# Editing a two-helix minibinder against macrocin O-methyltransferase

The target is a macrocin O-methyltransferase from Alphaproteobacteria, possibly one domain of the full protein. The starting design is a 70-residue minibinder that rests both its helices against it.

Target sequence: MLAPTETGMGDAYVDLIKRSITNYGYLGGDVPFENYRCVIHYELTEAQWKIDPIARPITLLSKKQLDLIEQCVLSIEARGVPGDFIEAGIWRGGVIILMRALLAANNIKARKVFAADSFAGIPKNVRAKGDPVDQWRDRWIAPLDEVKQNIARFGLLDDRIEFVPGFFADTLPHIGDQKFALMRLDSDSYDSVEESLVYLYPLLSPGGIVIIDDWHLIGCKTAVMNYRARHGITDEIKVHDSNAYWIKS

Starting design: MSKETRRRILVYELFETIFYFQQAFDYYVELVENPDPDLELDLEVAKEQAEETYEEIKEILEELKENEKE

In silico complex, binder last:
Amino acid sequence: MLAPTETGMGDAYVDLIKRSITNYGYLGGDVPFENYRCVIHYELTEAQWKIDPIARPITLLSKKQLDLIEQCVLSIEARGVPGDFIEAGIWRGGVIILMRALLAANNIKARKVFAADSFAGIPKNVRAKGDPVDQWRDRWIAPLDEVKQNIARFGLLDDRIEFVPGFFADTLPHIGDQKFALMRLDSDSYDSVEESLVYLYPLLSPGGIVIIDDWHLIGCKTAVMNYRARHGITDEIKVHDSNAYWIKS
Amino acid sequence: MSKETRRRILVYELFETIFYFQQAFDYYVELVENPDPDLELDLEVAKEQAEETYEEIKEILEELKENEKE
């Protein structure tokens, strides 16, 4: 099969991936894709999960949040920033699919996608710090086998994806001599965001980008702000559709 | 999109923003009632987040009122 870049259809391929991992093609109704996200999650995805599991999306991200990931990848490529991509907190693997698809669409051959998640929920004794951790404990669990199957059904499961299974405190310290060009933190709690920053941010290349998914969650936001204060980080935080990001100087 | 679809989107956004407000506000109150010099930045961030989400709630309520007039 020809690669998307060989046919000149890379933009269309990535757009189709975004529409597929969100189930927009099935569930979008009269909502423009740029506005699609919230109605389906609250009213339809839970109900449809009980009736028709195929309606369950692989990501809950909006088109704008998926576009931010693409924009970051293209910026990283244009600026020649060294390193791989990582998402910490991957749920059903939708962003991993998008990141891997972006490598294919842009003919990027020297990067890997790291997928870090417990695949078993959040640890016991996670500090609350304003977070409703007891409410989260059972919600965002997707077993590793399910996630691998999700990626495989898109034809994107290969050795360019590195799974890092386990709680962050147990796994991220051992990630080794990795460099990252893009980090996406989507693990919600103060403790998991702090752990991700402590162990991964030093591995982010200068010019690399960190994306914070849960900017409006108080535990996530305070973890980010405390880490930045402790390390004298003054790089400008930009916000795009409730995701925060900055470029590491 | 239809008036009904827009209402559903706004209601979802309202619910989500109220959730963010409640978490930030409850943490802020906890920190005010239990002062800790090591958590001074947490106090400032929680206050700011509560204020921002409160303003967002008001904006969404105005959009809902306008959507219902049409």

The binder's N-terminus and early helix 1 meet a target loop around Asp30. Further along, helix 1 lays Phe19, Tyr20, Gln23 and Tyr27 over the target loops bearing Pro132 and His216. Helix 2 follows a target helix from Ile218 to Asn226, mixing nonpolar contacts with salt bridges.

All structures here are predicted, and every effect comes from comparing computed interfaces, with nothing measured. Each candidate is compared with the template, the best design up to that point.

## D42S and Q49R

What happens when helix 2 takes D42S and Q49R?

Result: The modelled interface deteriorates sharply, and the candidate cannot be placed reliably. In the template, Asp42 pairs with target Lys129 and hydrogen-bonds to target Asn226, while Gln49 bonds to the target's His216 backbone and Lys221. Serine cannot form a salt bridge, and arginine may repel that nearby lysine. The edits are discarded.

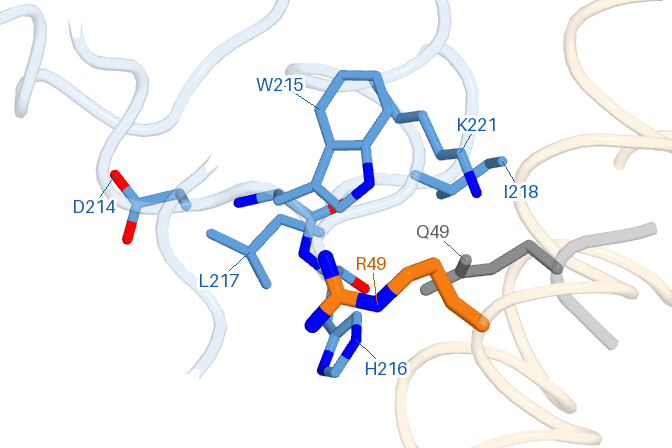
Q49R laid onto the template's pose near target His216, Ile218 and Lys221, with the old side chain gray, the new one orange and the target's residues blue. Only one of the repeated predictions is pictured each time, with dashes for its possible hydrogen bonds; the text counts only contacts that most of the models share.

## A46E and E52D

How does the binder respond to A46E with E52D?

Result: A large deterioration leaves no dependable model of the complex. The template's Ala46 rests against target Ile218, a greasy neighbor for a charged glutamate. Aspartate at 52 keeps the charge but may be too short to reach target Lys221 as Glu52 does. Neither edit stays.

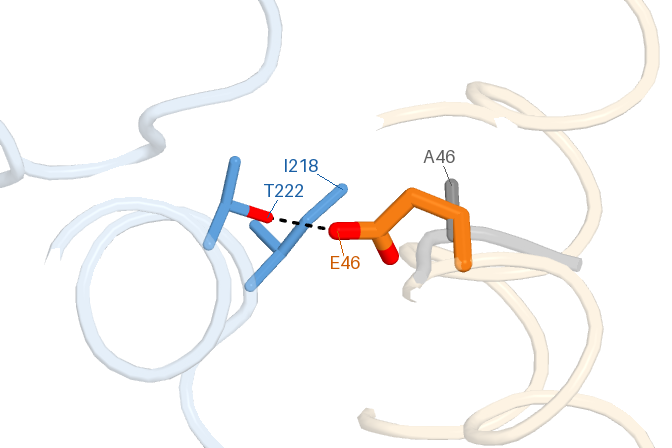
A46E beside target Ile218 and Thr222.

## E13M, E16D and Q23K

What do E13M, E16D and Q23K do to helix 1?

Result: The modelled interface deteriorates greatly, and the binder's position becomes uncertain. In the template, Glu13 has no lasting partner, Glu16 grazes target Arg37, and Gln23 lies against target Pro132. Less acid near the arginine or a new charge by the proline could be responsible. The starting design remains the template.

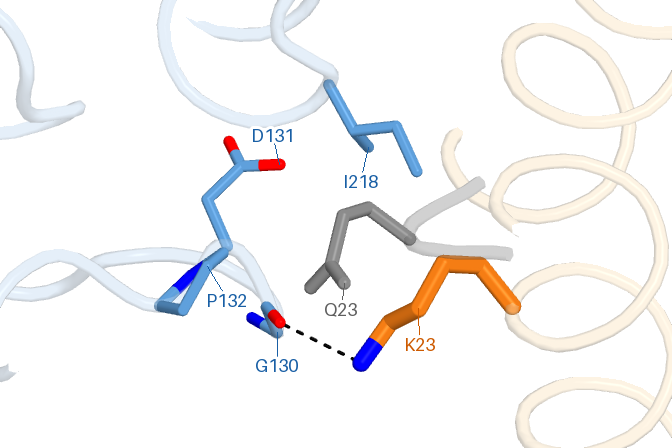
Q23K near target Gly130, Pro132 and Ile218.

## S2Q, A46K and E52K

How does a candidate carrying S2Q, A46K and E52K fare?

Result: Its modelled interface deteriorates severely, with no trustworthy placement. The edits remove the serine that hydrogen-bonds to target Asp30, put a long, charged chain where alanine meets target Ile218, and reverse the charge facing target Lys221. Any of these could contribute, and all are dropped.

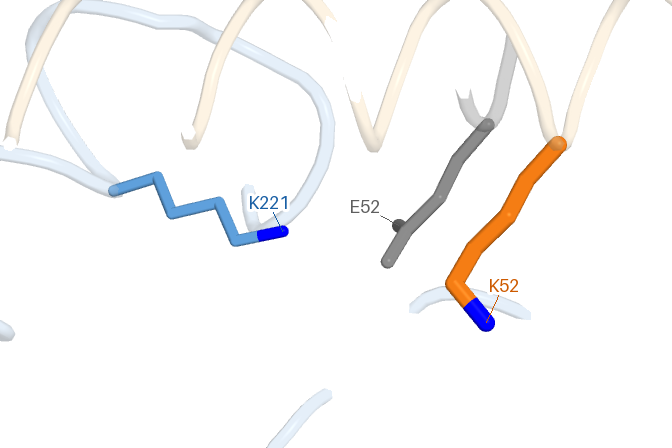
E52K laid onto the template's pose beside target Lys221.

## Y12A and E13D

What follows when Y12A and E13D shorten neighboring side chains in helix 1?

Result: The modelled interface improves. Tyr12 only skims target Cys38 and Val39, whereas Ala12 nestles against target Val39 and Tyr42. Asp13 forms a salt bridge with target Arg37, and the binder's Glu16 gains a hydrogen bond to target Tyr42. Removing the ring may let the helix settle closer. This candidate becomes the template.

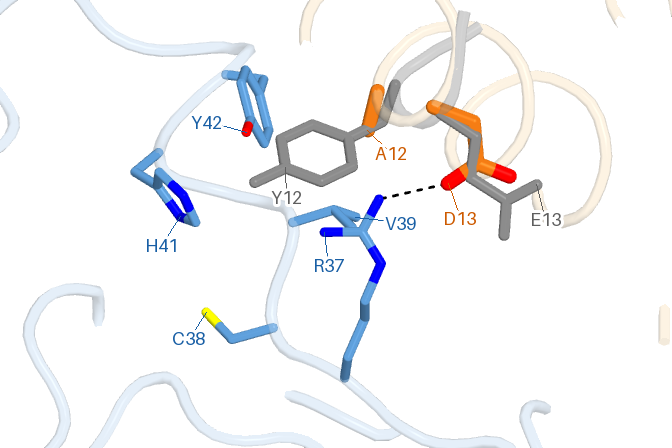
Y12A and E13D near target Arg37, Val39 and Tyr42.

## T5S and D13E

What is the effect of the conservative edits T5S and D13E?

Result: The modelled interface is essentially unchanged. Ser5 keeps threonine's hydrogen bond to target Asp30, so the hydroxyl appears sufficient. Glu13 gives up the salt bridge and merely brushes target Arg37, which suggests that this bridge alone does not explain the previous gain. The template keeps Thr5 and Asp13.

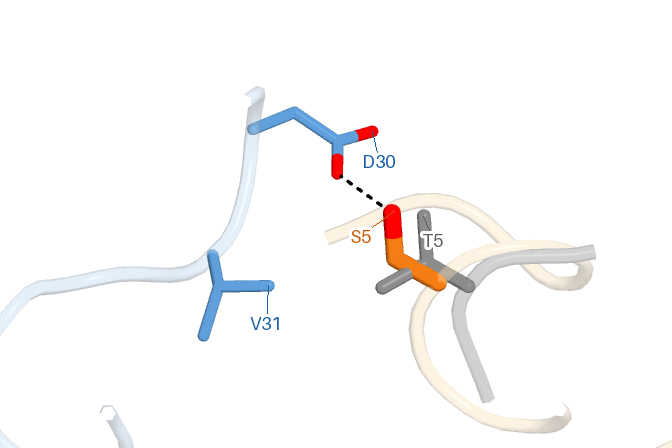
T5S beside target Asp30 and Val31.

## R8H, L41H and A46F

What comes of adding rings through R8H, L41H and A46F?

Result: The modelled interface deteriorates markedly. His8 trades arginine's salt bridge with target Glu43 for a hydrogen bond. His41 still touches target Met225 and now bonds to target Asn226, while Phe46 reaches past target Ile218 to Thr222. Despite the added contacts, the lost charge pair or crowding under helix 2 may dominate. The edits are set aside.

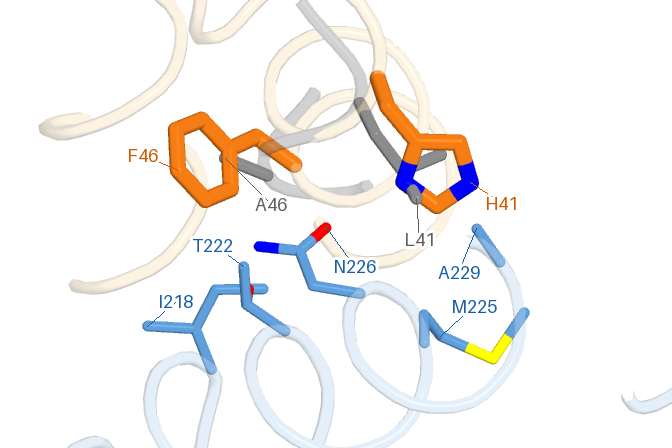
L41H and A46F along target Ile218, Thr222, Met225 and Asn226.

## A12Y, D13E and E16K

What if A12Y and D13E restore the starting residues, together with E16K?

Result: The deterioration is steep, and no reliable binding mode emerges. The template's Glu16 pairs with target Arg37 and hydrogen-bonds to target Tyr42. Lysine would bring a like charge to that arginine, while the returning tyrosine fills the spot where alanine sits snugly. The template stands.

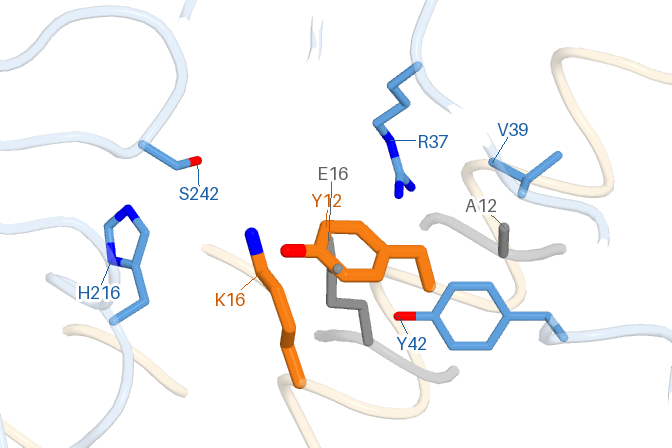
A12Y and E16K laid onto the template's pose near target Arg37, Val39 and Tyr42.

## R7E, D26G and E30D

How do R7E, D26G and E30D affect the complex?

Result: The modelled interface holds level. None of these helix 1 positions makes a consistent contact with the target before or after editing, which probably explains why even a charge reversal is tolerated. They are not carried forward.

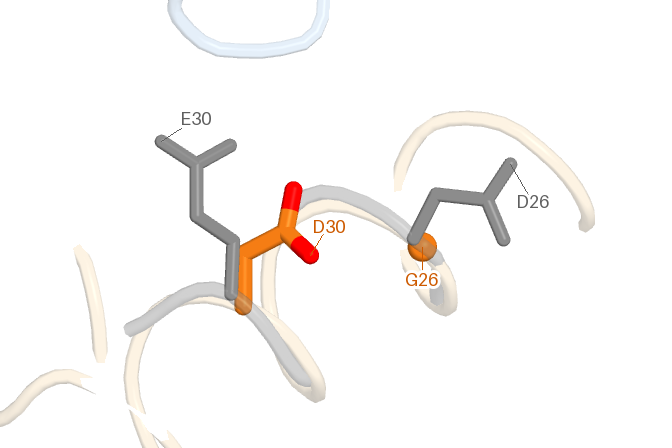
E30D and D26G, with no target residue close enough to be drawn.

## M1L and R8M

What happens with M1L and R8M near the N-terminus?

Result: The modelled interface deteriorates heavily. Met8 cannot keep arginine's salt bridge to target Glu43 and only grazes target Val31 and Ile40. Residue 1 shifts from target Val31 to Pro32, and the binder's Ser2 loses its hydrogen bonds to target Asp30. This end seems to lose its polar anchoring, and both edits are discarded.

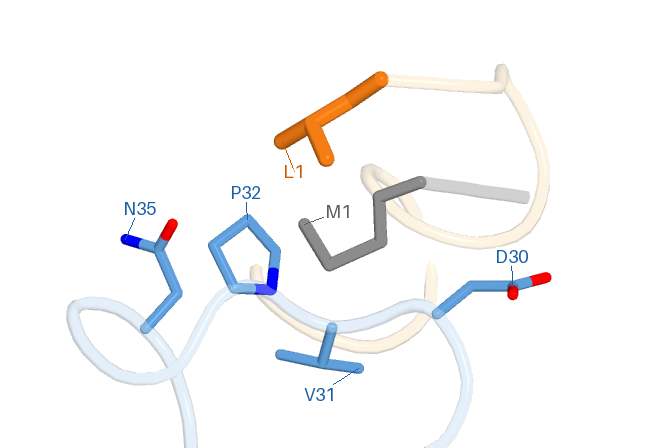
M1L near target Asp30, Val31, Pro32 and Asn35.

## A12I and E16K

How does helix 1 respond to A12I with E16K?

Result: Here the modelled interface deteriorates greatly. Ile12 still meets target Val39, but both it and the binder's Phe15 lose contact with target Tyr42. Lys16 finds no partner in place of glutamate's bonds to target Arg37 and Tyr42. Added bulk and reversed charge may both push the helix away. The template is retained.

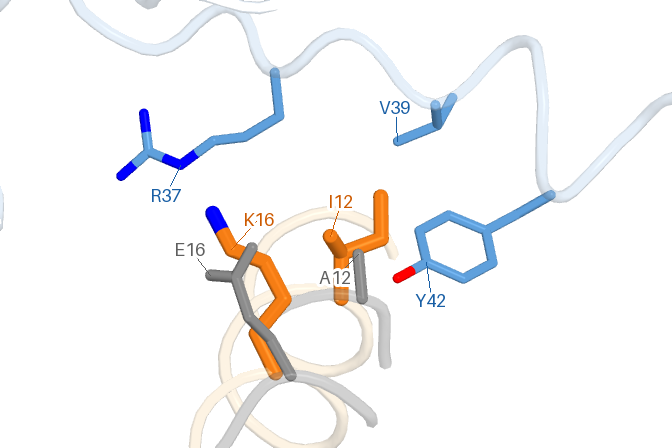
A12I and E16K beside target Arg37, Val39 and Tyr42.

## F19M, A24M and L41W

What does the hydrophobic set F19M, A24M and L41W do?

Result: It brings a large deterioration in the modelled interface. Met19 loses phenylalanine's hold on target Pro132 and Leu217, while Met24 touches target Ile218 as alanine does. Trp41 keeps target Met225, but both it and the binder's Asp42 lose target Asn226. Shape seems to matter beyond hydrophobicity, and none of the edits is kept.

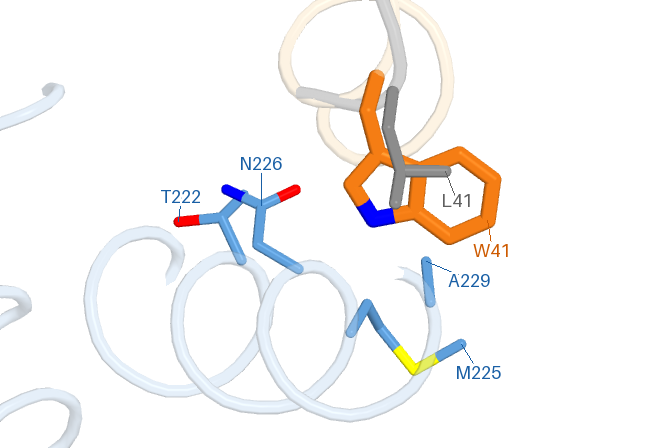
L41W near target Thr222, Met225, Asn226 and Ala229.

## D13H, E16V and E52M

What happens when D13H, E16V and E52M replace acidic residues?

Result: The modelled interface deteriorates. His13 and Val16 make no lasting contacts, so the salt bridges to target Arg37 and the hydrogen bond to target Tyr42 vanish. Position 52 only swaps a glancing contact with target Lys221 for one with His216, making the helix 1 edits the likelier cause. The template stays.

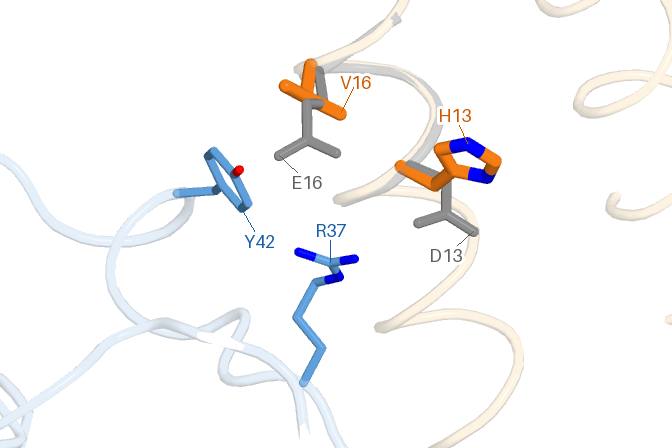
E16V and D13H near target Arg37 and Tyr42.

## R8L, Q23L and D42T

How do R8L, Q23L and D42T fare together?

Result: They cause the modelled interface to deteriorate. Leu23 preserves the contact with target Pro132, and Thr42 those with target Thr222 and Asn226. Leu8, however, loses the salt bridge to target Glu43, and the binder's Ala12 and Phe15 slip off target Tyr42. That points tentatively to position 8. The candidate is dropped.

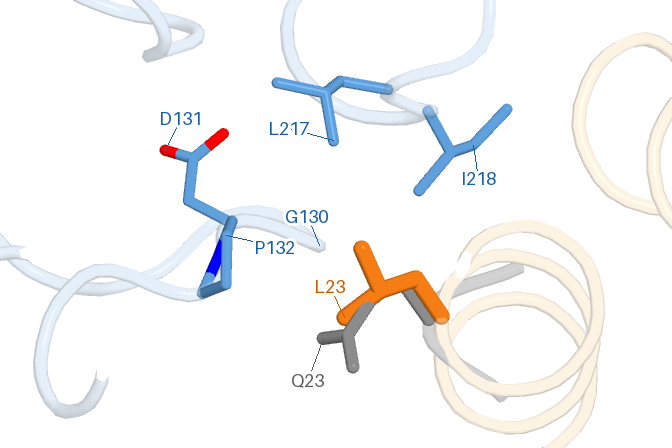
Q23L near target Pro132, Leu217 and Ile218.

## T5S, F15K and Q49L

What comes of combining T5S, F15K and Q49L?

Result: The modelled interface improves. Ser5 keeps the hydrogen bond to target Asp30. Lys15 lies against target Tyr42 as phenylalanine does and adds a hydrogen bond to its backbone. Leu49 gives up glutamine's hydrogen bonds but fits against target His216, Ile218 and Lys221, whose side chains all offer nonpolar surface. Since T5S featured in a neutral candidate, the other edits are the likelier contributors. All three enter the template.

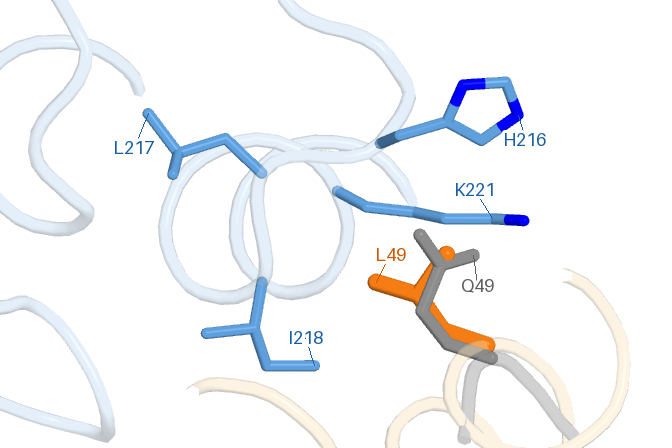
Q49L among target His216, Ile218 and Lys221.

## L39Q and L41I

What do L39Q and L41I do around the start of helix 2?

Result: No appreciable change appears in the modelled interface. Gln39, in the connecting loop, skims target Lys129 just as leucine does. Ile41 preserves the contacts with target Met225 and Asn226, suggesting that a similar-sized aliphatic chain serves equally well. The template keeps both leucines.

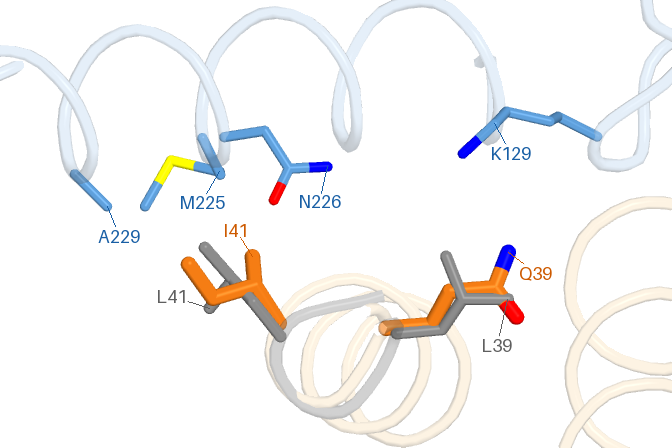
L41I and L39Q near target Lys129, Met225 and Asn226.

## S5T, D13E and Y27F

What is the effect of S5T, D13E and Y27F in helix 1?

Result: The modelled interface deteriorates. Thr5 still bonds to target Asp30, and Phe27 keeps tyrosine's contacts with target Lys129, Gly130 and Ile218. Glu13 loses the bridge to target Arg37, and the binder's Met1 and Ser2 lose contacts around target Asp30. Because D13E is tolerated in an earlier candidate, the cause remains unclear. These edits are not adopted.

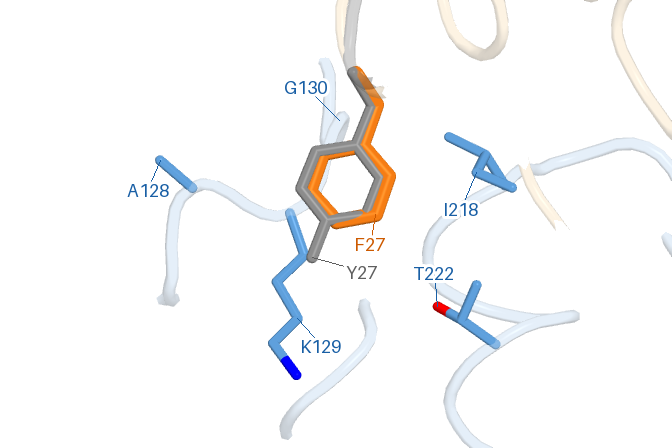
Y27F beside target Lys129, Gly130 and Ile218.

## L39Y and E51I

How does the binder respond to L39Y with E51I?

Result: The modelled interface stays about the same. Tyr39 makes fuller contact with target Lys129 than leucine does, without evident benefit. Position 51 in helix 2 has no regular target partner as either glutamate or isoleucine. The template is unchanged.

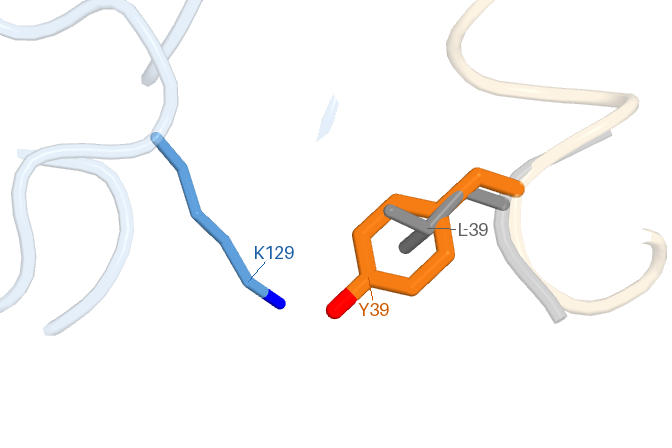
L39Y beside target Lys129.

## The final design

The best design carries T5S, Y12A, E13D, F15K and Q49L. Its modelled interface is confidently predicted and greatly improved over the start.

Final sequence: MSKESRRRILVADLKETIFYFQQAFDYYVELVENPDPDLELDLEVAKELAEETYEEIKEILEELKENEKE

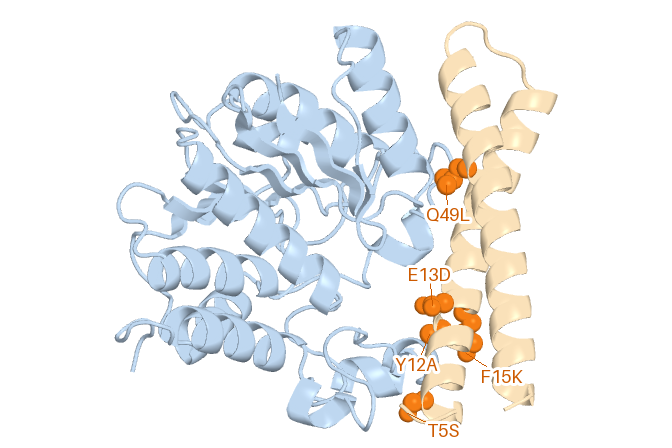
The final complex, with the target pale blue, the binder pale orange and the side chains that differ from the start as orange spheres.

## What does this target want from a binder?

Edits always come in groups here, so preferences at single positions are inferences.

Along early helix 1, the predictions favor matched polar partners: hydroxyls at 2 and 5 for target Asp30, arginine at 8 for target Glu43, and acids at 13 and especially 16 for target Arg37. They also favor a small alanine at 12 and lysine at 15 against target Tyr42.

Over the target's Pro132 and His216 loops, the favored design retains aromatic Phe19, Tyr20 and Tyr27, along with Gln23. On helix 2, the predictions favor leucine or isoleucine at 41, alanine at 46 and leucine at 49, which join Val45 in covering the target from His216 to Met225. Asp42 and Glu52 flank that patch with charges suited to target Lys129 and Lys221.

The predictions argue against removing Arg8 or Phe19, enlarging 12 or 46, putting rings at 41, or placing positive charge at 16, 49 or 52. Binder positions 7, 26, 30, 39 and 51 appear tolerant, but the edits tried there offer no predicted gain.